# Side-chain swaps in a nanobody against a zinc-ribbon protein

The target is a zinc-ribbon domain-containing protein from Sphingomonadales: MSRYVDGIPVPTCVFEAAAWHQTVRIRCACGHTAFHDPHGLWWLCRCRHWDDGFRALVPRFYCTRCLASLRRKVRPASIDVAKASATIYLPMPPDRVWKSEIRRFRG

The starting nanobody, numbered sequentially like the target, is: QLQLVESGGGLVQAGGSMRLSCAASGSIIYYGMGWHRQAPGKQRELVAAIFDTDTGDWDSVKGRFTISRDNTKNTVYLQMNSLKVEDTAVYYCARAPPFQMGDEYWGQGTQVTVSS

A model of the two together, with the target as the first chain:
Amino acid sequence: MSRYVDGIPVPTCVFEAAAWHQTVRIRCACGHTAFHDPHGLWWLCRCRHWDDGFRALVPRFYCTRCLASLRRKVRPASIDVAKASATIYLPMPPDRVWKSEIRRFRG
Amino acid sequence: QLQLVESGGGLVQAGGSMRLSCAASGSIIYYGMGWHRQAPGKQRELVAAIFDTDTGDWDSVKGRFTISRDNTKNTVYLQMNSLKVEDTAVYYCARAPPFQMGDEYWGQGTQVTVSS
Repeated sequence: MSRYVDGIPVPTCVFEAAAWHQTVRIRCACGHTAFHDPHGLWWLCRCRHWDDGFRALVPRFYCTRCLASLRRKVRPASIDVAKASATIYLPMPPDRVWKSEIRRFRG
Repeated sequence: QLQLVESGGGLVQAGGSMRLSCAASGSIIYYGMGWHRQAPGKQRELVAAIFDTDTGDWDSVKGRFTISRDNTKNTVYLQMNSLKVEDTAVYYCARAPPFQMGDEYWGQGTQVTVSS
């Protein structure tokens, strides 16, 4: 179920972020922030059979800055969408797979 | 797809030094980079990691290994000093996004053999 802010639907999962052309922002309490292209991230979730909801994804991630500096796997503080351009691209879904999924979504 | 190619391994006497290199076919800016190793019959273990200038090493190698990167050459280095026989392993370079989800891009590895 999409969340609404000022009457506008706000994505709550990676697939919705991709469908609405929004960047997935991941933030750590240490201040580290990353901007993911949603399509590759969605494809990873699909291949791993992971729930792609933002809340469900938090325990799947850890901050690599904290790993480097503290030698600990620290979970993100938040995962949400942003208007910023993506800087991190994971392997993309095959074109056929993506087109099939988006067609089902819009129907 | 990203390609990671390790080099610089080989045979070295205990107490010696060795520098490994990892060349990436694409940008490593905005990514974490790490060196892992796997000895026969052991699980792969992370030995050093770097994000920007933040670095860490693990207790098994503490103080002996130093990771560094050259973003203009898309290359990561592992300087290994005071080598011990137990450092014998295949060493792998990996690139991880700033927030890792378990999977990483891996090279094919380079063998390091430390003789007494």

Every structure and binding outcome described here is computed rather than measured.

## Contacts across the three CDR loops

The first candidate carries Gln100Ser in the binder's CDR3, where the glutamine lies against target Tyr62 and shares a backbone hydrogen bond with it. Predicted affinity is essentially unchanged, so the starting design remains the baseline. Serine keeps both interactions and adds a hydrogen bond to Tyr62, which suggests that the long glutamine side chain is dispensable.

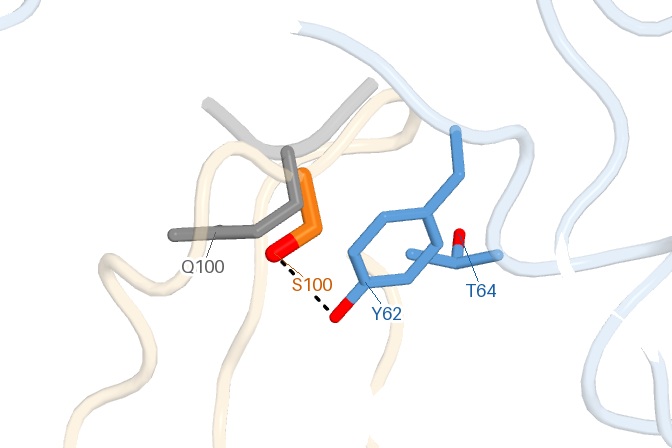
Gln100Ser beside target Tyr62 and Thr64, with the old side chain in gray, the new one in orange and target residues in blue. Only one of the repeated predictions is pictured each time, with dashes for its possible hydrogen bonds; only those that persist from model to model count as bonds in the text.

Ala49Asn changes a CDR2 residue that rests on Ala68, in a target helix. This candidate is a better predicted binder and becomes the baseline. Asparagine rests on the same alanine and gains no hydrogen bond to the target, so the contacts leave the improvement unexplained.

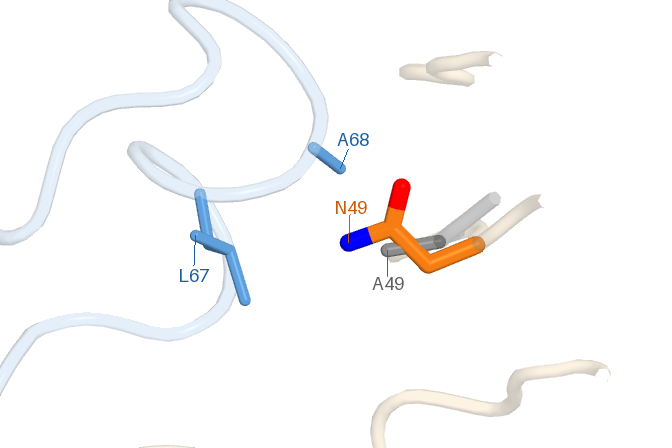
Ala49Asn beside target Leu67 and Ala68.

In CDR1, Tyr31His replaces a ring that leans on target Ile88. The swap is expected to reduce affinity and is dropped. Histidine only grazes Ile88, and binder Pro97 loses touch with target Leu90. The smaller, more polar ring probably covers this hydrophobic loop less well.

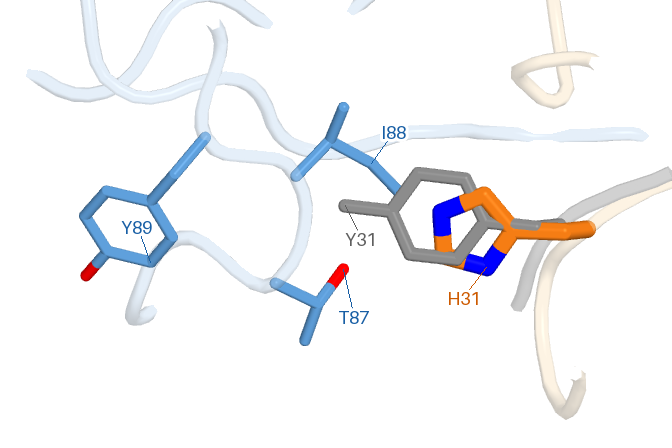
Tyr31His with target Thr87, Ile88 and Tyr89.

Phe99Ile alters the CDR3 residue that occupies a pocket lined by target Ile26, Arg27, Cys28, His32, Ala34, Phe61, Cys63 and Pro76. The result is a much poorer predicted binder. Isoleucine stays in the pocket but no longer reaches Arg27, Cys28 or Pro76. Hydrophobicity alone seems insufficient without the size and flat shape of the ring.

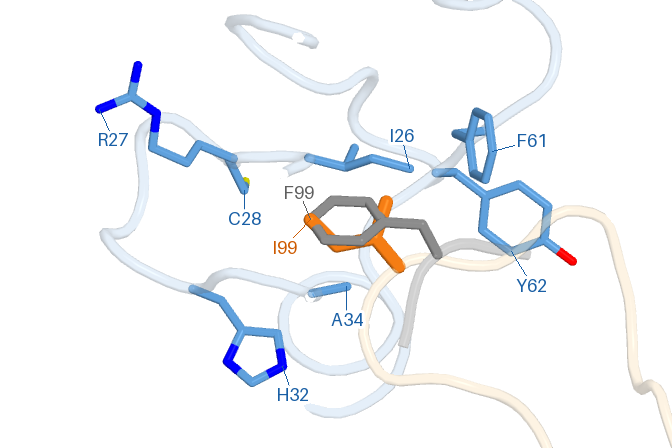
Phe99Ile among target residues including Ile26, Cys28, His32 and Phe61.

Tyr31Pro + Gln100Arg changes both the tyrosine on target Ile88 and the glutamine that, in this baseline, hydrogen-bonds to target Tyr62 and Thr64. Together the swaps are expected to reduce affinity greatly. The binder cannot be placed reliably, so there are no new contacts to interpret, and neither swap can be blamed alone.

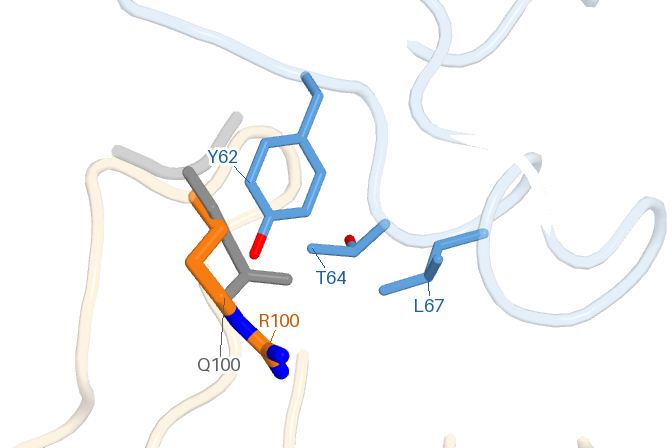
The Gln100Arg swap with target Tyr62, Thr64 and Leu67.

## The target helix from Thr64 to Ser69

Gly32Thr adds a side chain in CDR1, where glycine has only faint contact with target Thr64. This is a far poorer predicted binder than the baseline. Threonine meets Thr64 and hydrogen-bonds to it, but binder Phe51 loses target Thr64 and Arg65, and binder Asp52 loses its salt bridge to Arg65. The added bulk may crowd CDR2 away from the helix, costing more than the new bond returns.

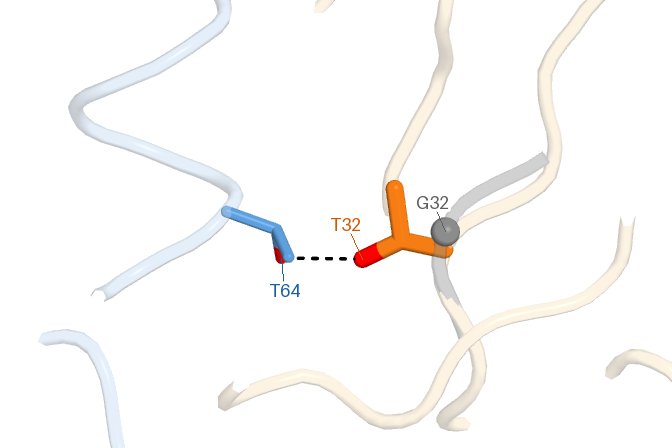
Gly32Thr next to target Thr64.

Gly56Tyr puts a large ring on a CDR2 position that just brushes target Ala68. The swap is expected to reduce affinity sharply. Tyrosine lies across target Ala68 and Ser69, while binder Asp52, Asp54 and Trp58 lose their respective contacts with target Arg65, Ser69 and Leu67. Making room for the ring probably changes how the whole loop sits.

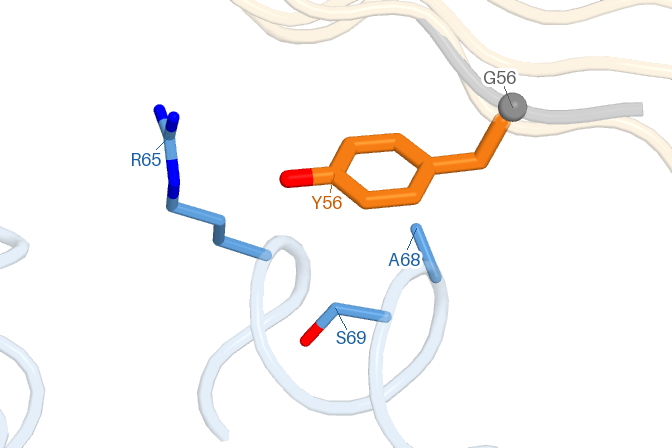
Gly56Tyr near target Arg65, Ala68 and Ser69, with the old binder laid onto the new pose.

Nearby, Asp54Thr removes a carboxylate that pairs with target Arg65 and touches Ser69. The candidate is a comparable predicted binder, and the baseline stays. Threonine settles against target Ala68 and Ser69, and the Arg65 salt bridges from binder positions 52 and 54 both disappear. These ion pairs may contribute little, or the new packing may offset their loss.

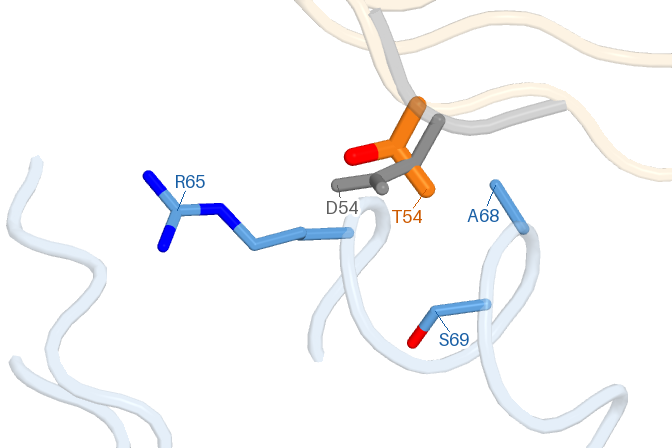
Asp54Thr with target Arg65, Ala68 and Ser69.

Thr55Leu changes the next CDR2 residue, which hardly reaches target Ala68. It gives a much poorer predicted binder, with no dependable model of the complex. So marginal a contact cannot explain the loss, although threonine might help shape the loop in a way that leucine cannot.

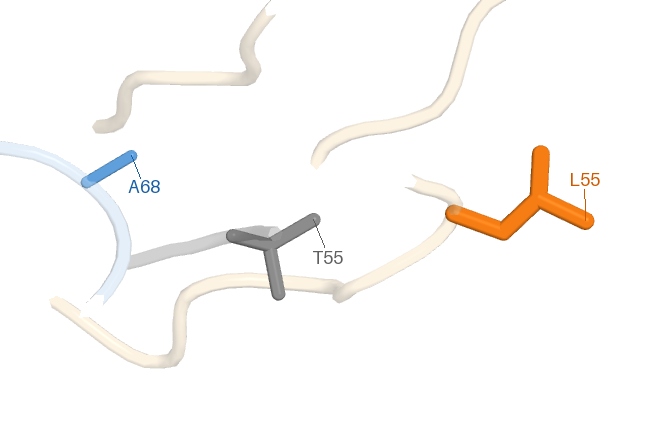
Thr55Leu near target Ala68, with the variant laid onto the earlier design's pose.

## CDR3 and the binder's aromatic contacts

Met101Pro replaces a flexible CDR3 side chain lying against target Leu44, Arg48, Trp50 and Phe61. The swap is expected to enhance affinity and joins Asn49 in the baseline. Proline keeps the contacts with Arg48, Trp50 and Phe61. Binder Asp103 now reaches target Pro91, although the Asp52 salt bridge and the contact of binder Pro97 with target Leu90 are lost. Because proline restricts the backbone, it may hold CDR3 in a suitable shape while still offering a nonpolar surface.

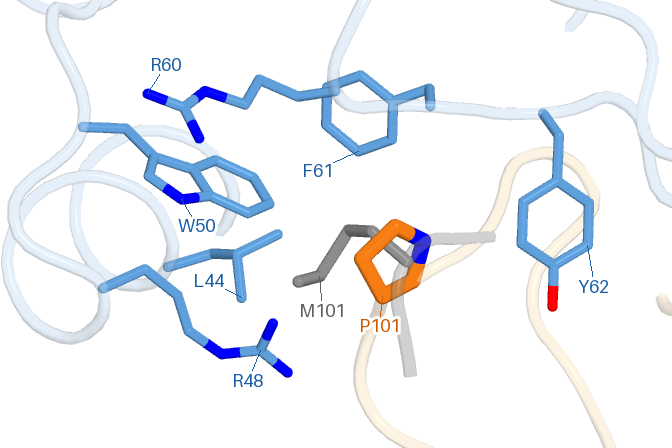
Met101Pro among target residues including Leu44, Arg48, Trp50 and Phe61.

In the same loop, Pro97Asn changes a residue whose backbone hydrogen-bonds to target Thr64. The candidate is a far poorer predicted binder, and its position on the target is uncertain. Asparagine could in principle make the same backbone bond, so the likelier cost is the loss of proline's rigidity or nonpolar ring.

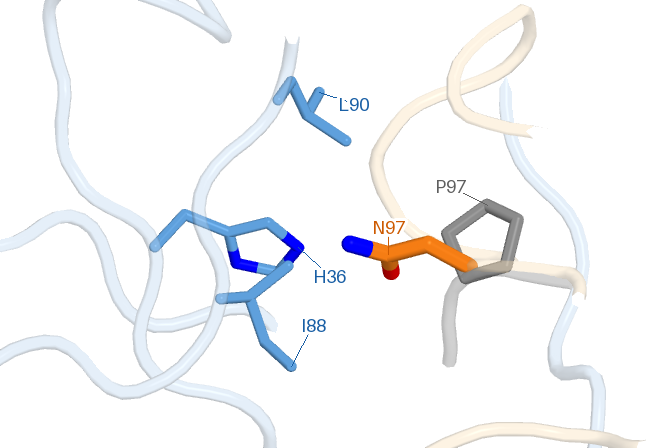
Pro97Asn near target His36, Ile88 and Leu90, with the variant laid onto the earlier design's pose.

Phe51Glu puts a charge in CDR2 where the ring touches target His32, Thr64 and Arg65. It is expected to reduce affinity substantially. Glutamate hydrogen-bonds to His32 and Thr64 and still touches Arg65, but binder Trp58 comes away from target Leu67 and Arg71. Partly burying a carboxylate without a salt bridge probably costs more than those hydrogen bonds repay.

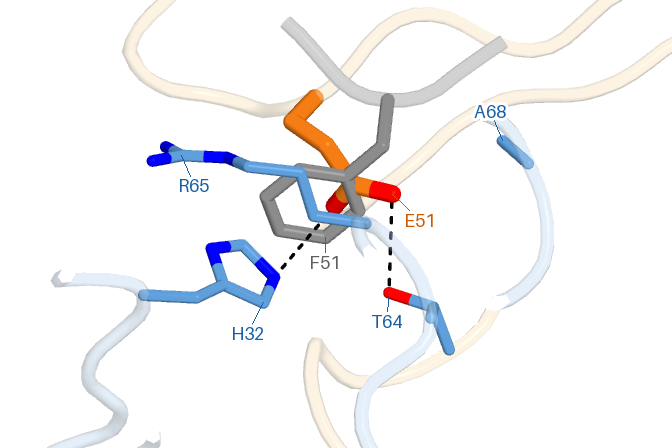
Phe51Glu with target His32, Thr64, Arg65 and Ala68.

Tyr31Met exchanges the CDR1 ring on target Ile88 for a flexible, nonpolar chain. The outcome is a much poorer predicted binder. Methionine still touches Ile88, so the contacts do not account for the drop. Taken with the histidine result, it hints that this position favors tyrosine's broad ring.

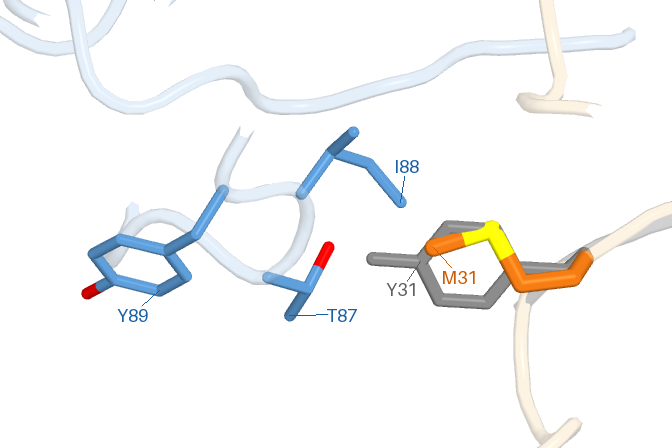
Tyr31Met beside target Thr87, Ile88 and Tyr89.

Trp58Asp replaces the CDR2 indole that covers target Leu67 and Arg71. This swap is expected to reduce affinity. Aspartate loses Leu67 and scarcely meets Arg71, despite their opposite charges. It is probably too short to replace the wide surface that tryptophan offers to the leucine and the arginine.

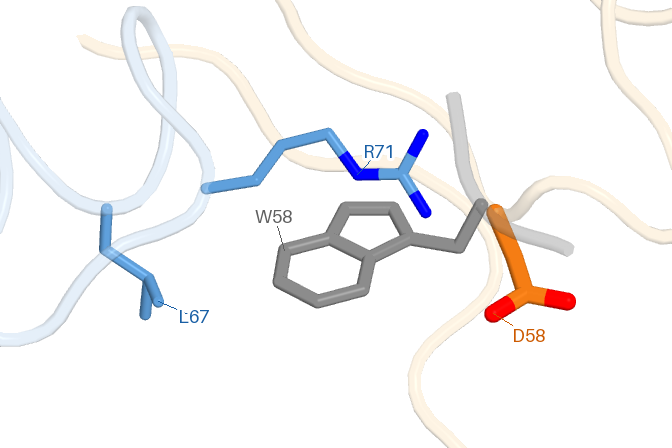
Trp58Asp with target Leu67 and Arg71.

Phe99Leu places another aliphatic residue in the target pocket, where the CDR3 ring contacts Ile26, Phe61, Pro76 and their neighbors. The candidate is a far poorer predicted binder. Leucine retains only target Ile26, Ala34 and Cys63. Like isoleucine, it appears to leave part of the pocket unfilled.

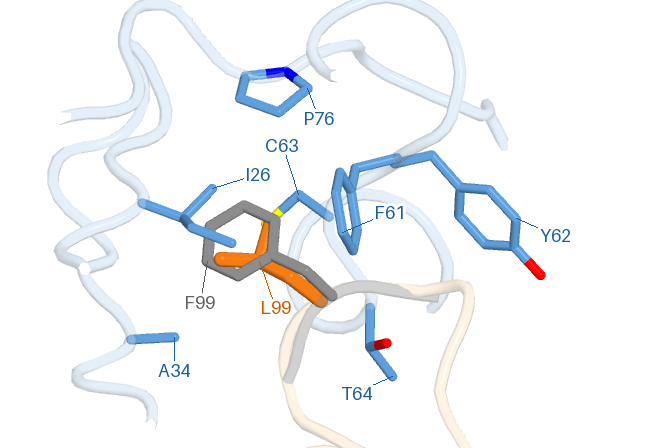
Phe99Leu among target residues including Ile26, Ala34, Phe61, Cys63 and Pro76.

## Around target His32, Thr64 and Ala68

Pro98His changes a CDR3 residue that nestles against target His32, Ala34 and Ile88 while its backbone hydrogen-bonds to Thr64. The swap is expected to reduce affinity greatly, and no reliable arrangement of the complex emerges. Histidine may be too bulky for the site, or may loosen the backbone geometry that serves Thr64.

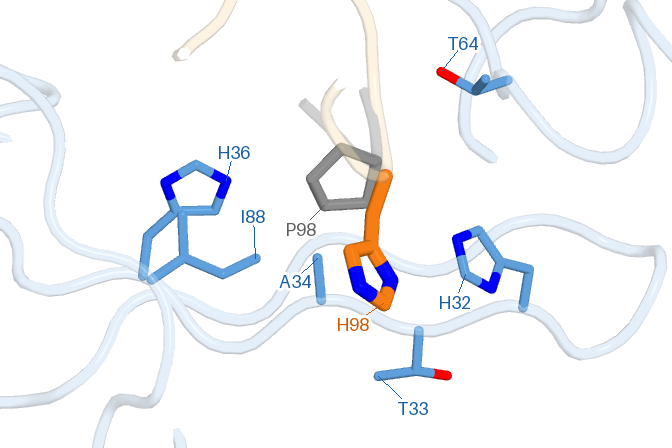
Pro98His near target His32, Ala34, Thr64 and Ile88, with the variant laid onto the earlier design's pose.

Asn49Glu lengthens and charges the CDR2 side chain resting on target Ala68. This makes a much poorer predicted binder. Glutamate touches target Leu67 instead, binder Gln100 loses its hydrogen bond to target Thr64, and binder Asp103 leaves target Pro91. This nonpolar part of the helix probably accommodates a compact, neutral residue more easily than a longer, charged one.

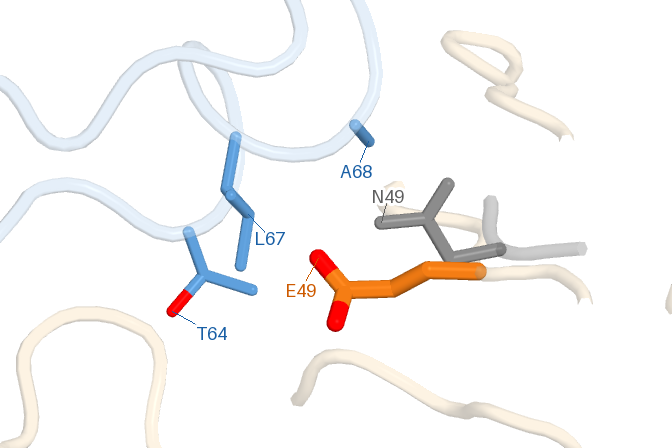
Asn49Glu with target Thr64, Leu67 and Ala68.

Phe51Gln + Gln100Ser changes the CDR2 ring on target His32, Thr64 and Arg65, along with the CDR3 glutamine bonded to target Tyr62 and Thr64. The candidate is a better predicted binder, and both swaps enter the baseline. Gln51 keeps the ring's partners and adds a hydrogen bond to Thr64, while Ser100 bonds to Tyr62 but not Thr64. Elsewhere, binder Tyr31 gains a hydrogen bond to the backbone of target Tyr89, and binder Pro97 trades its Thr64 bond for contact with target Leu90.

A neutral amide at binder position 51 may supply a hydrogen bond without glutamate's burial penalty. Gln100Ser alone made no clear difference, which points toward Gln51, but that was on another baseline and the swaps may act together.

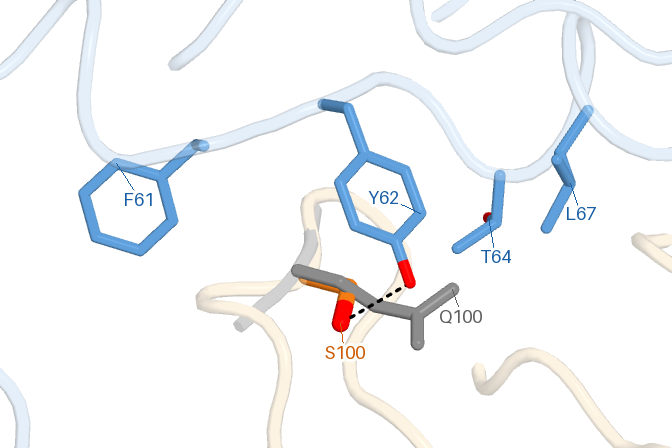
The Gln100Ser swap with target Phe61, Tyr62, Thr64 and Leu67.

Trp58Val + Pro98Trp shrinks the CDR2 residue covering target Leu67 and Arg71 and enlarges the CDR3 residue that meets target His32, Ala34, Thr64 and Ile88. The pair is expected to reduce affinity severely and is not kept. The binder's placement is too uncertain to assign contacts. Other swaps at each position were also unfavorable, so either or both could be responsible.

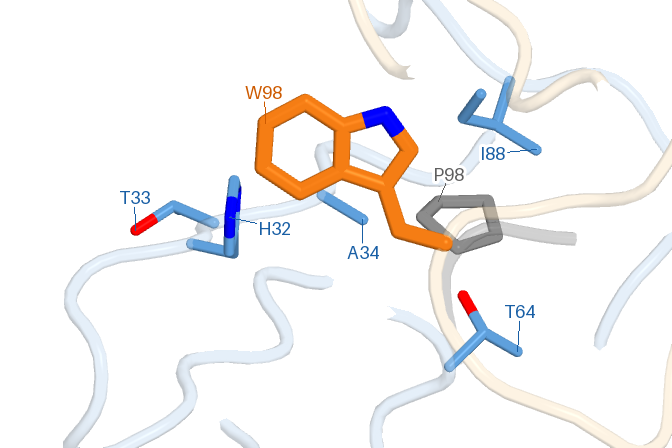
The Pro98Trp swap with target His32, Thr33, Ala34, Thr64 and Ile88.

## The interface as a whole

The best design carries Ala49Asn + Phe51Gln + Gln100Ser + Met101Pro and is a far better predicted binder than the starting nanobody.

Its sequence is: QLQLVESGGGLVQAGGSMRLSCAASGSIIYYGMGWHRQAPGKQRELVANIQDTDTGDWDSVKGRFTISRDNTKNTVYLQMNSLKVEDTAVYYCARAPPFSPGDEYWGQGTQVTVSS

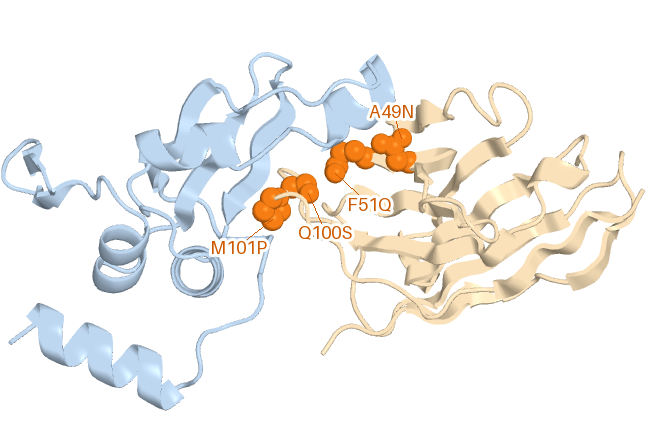
The whole final complex, with the target in pale blue, the binder in pale orange and side chains that differ from the start as orange spheres.

The predictions favor a binder anchored by CDR3, with the aromatic ring of Phe99 filling the pocket around target Ile26, Phe61 and Pro76. They favor prolines at binder positions 97, 98 and 101, which probably steady the loop while meeting nonpolar target surface. Position 100 accepts serine or glutamine, both of which pair their backbone with target Tyr62.

Around that anchor, the preferred binder has Tyr31 against target Ile88 and Trp58 across target Leu67 and Arg71. Facing the target helix, it has neutral amides, with Asn49 on target Ala68 and Gln51, tested only together with Ser100, hydrogen-bonded to target Thr64. The charge at binder position 54 appears optional.

The predictions argue against aliphatic replacements for binder Phe99, glutamate at positions 49 and 51, smaller substitutes for Tyr31 and Trp58, and added bulk at Gly32, Thr55 or Gly56. They favor new contacts only where the surrounding packing largely survives, and a residue that hardly touches this target is not necessarily free to change.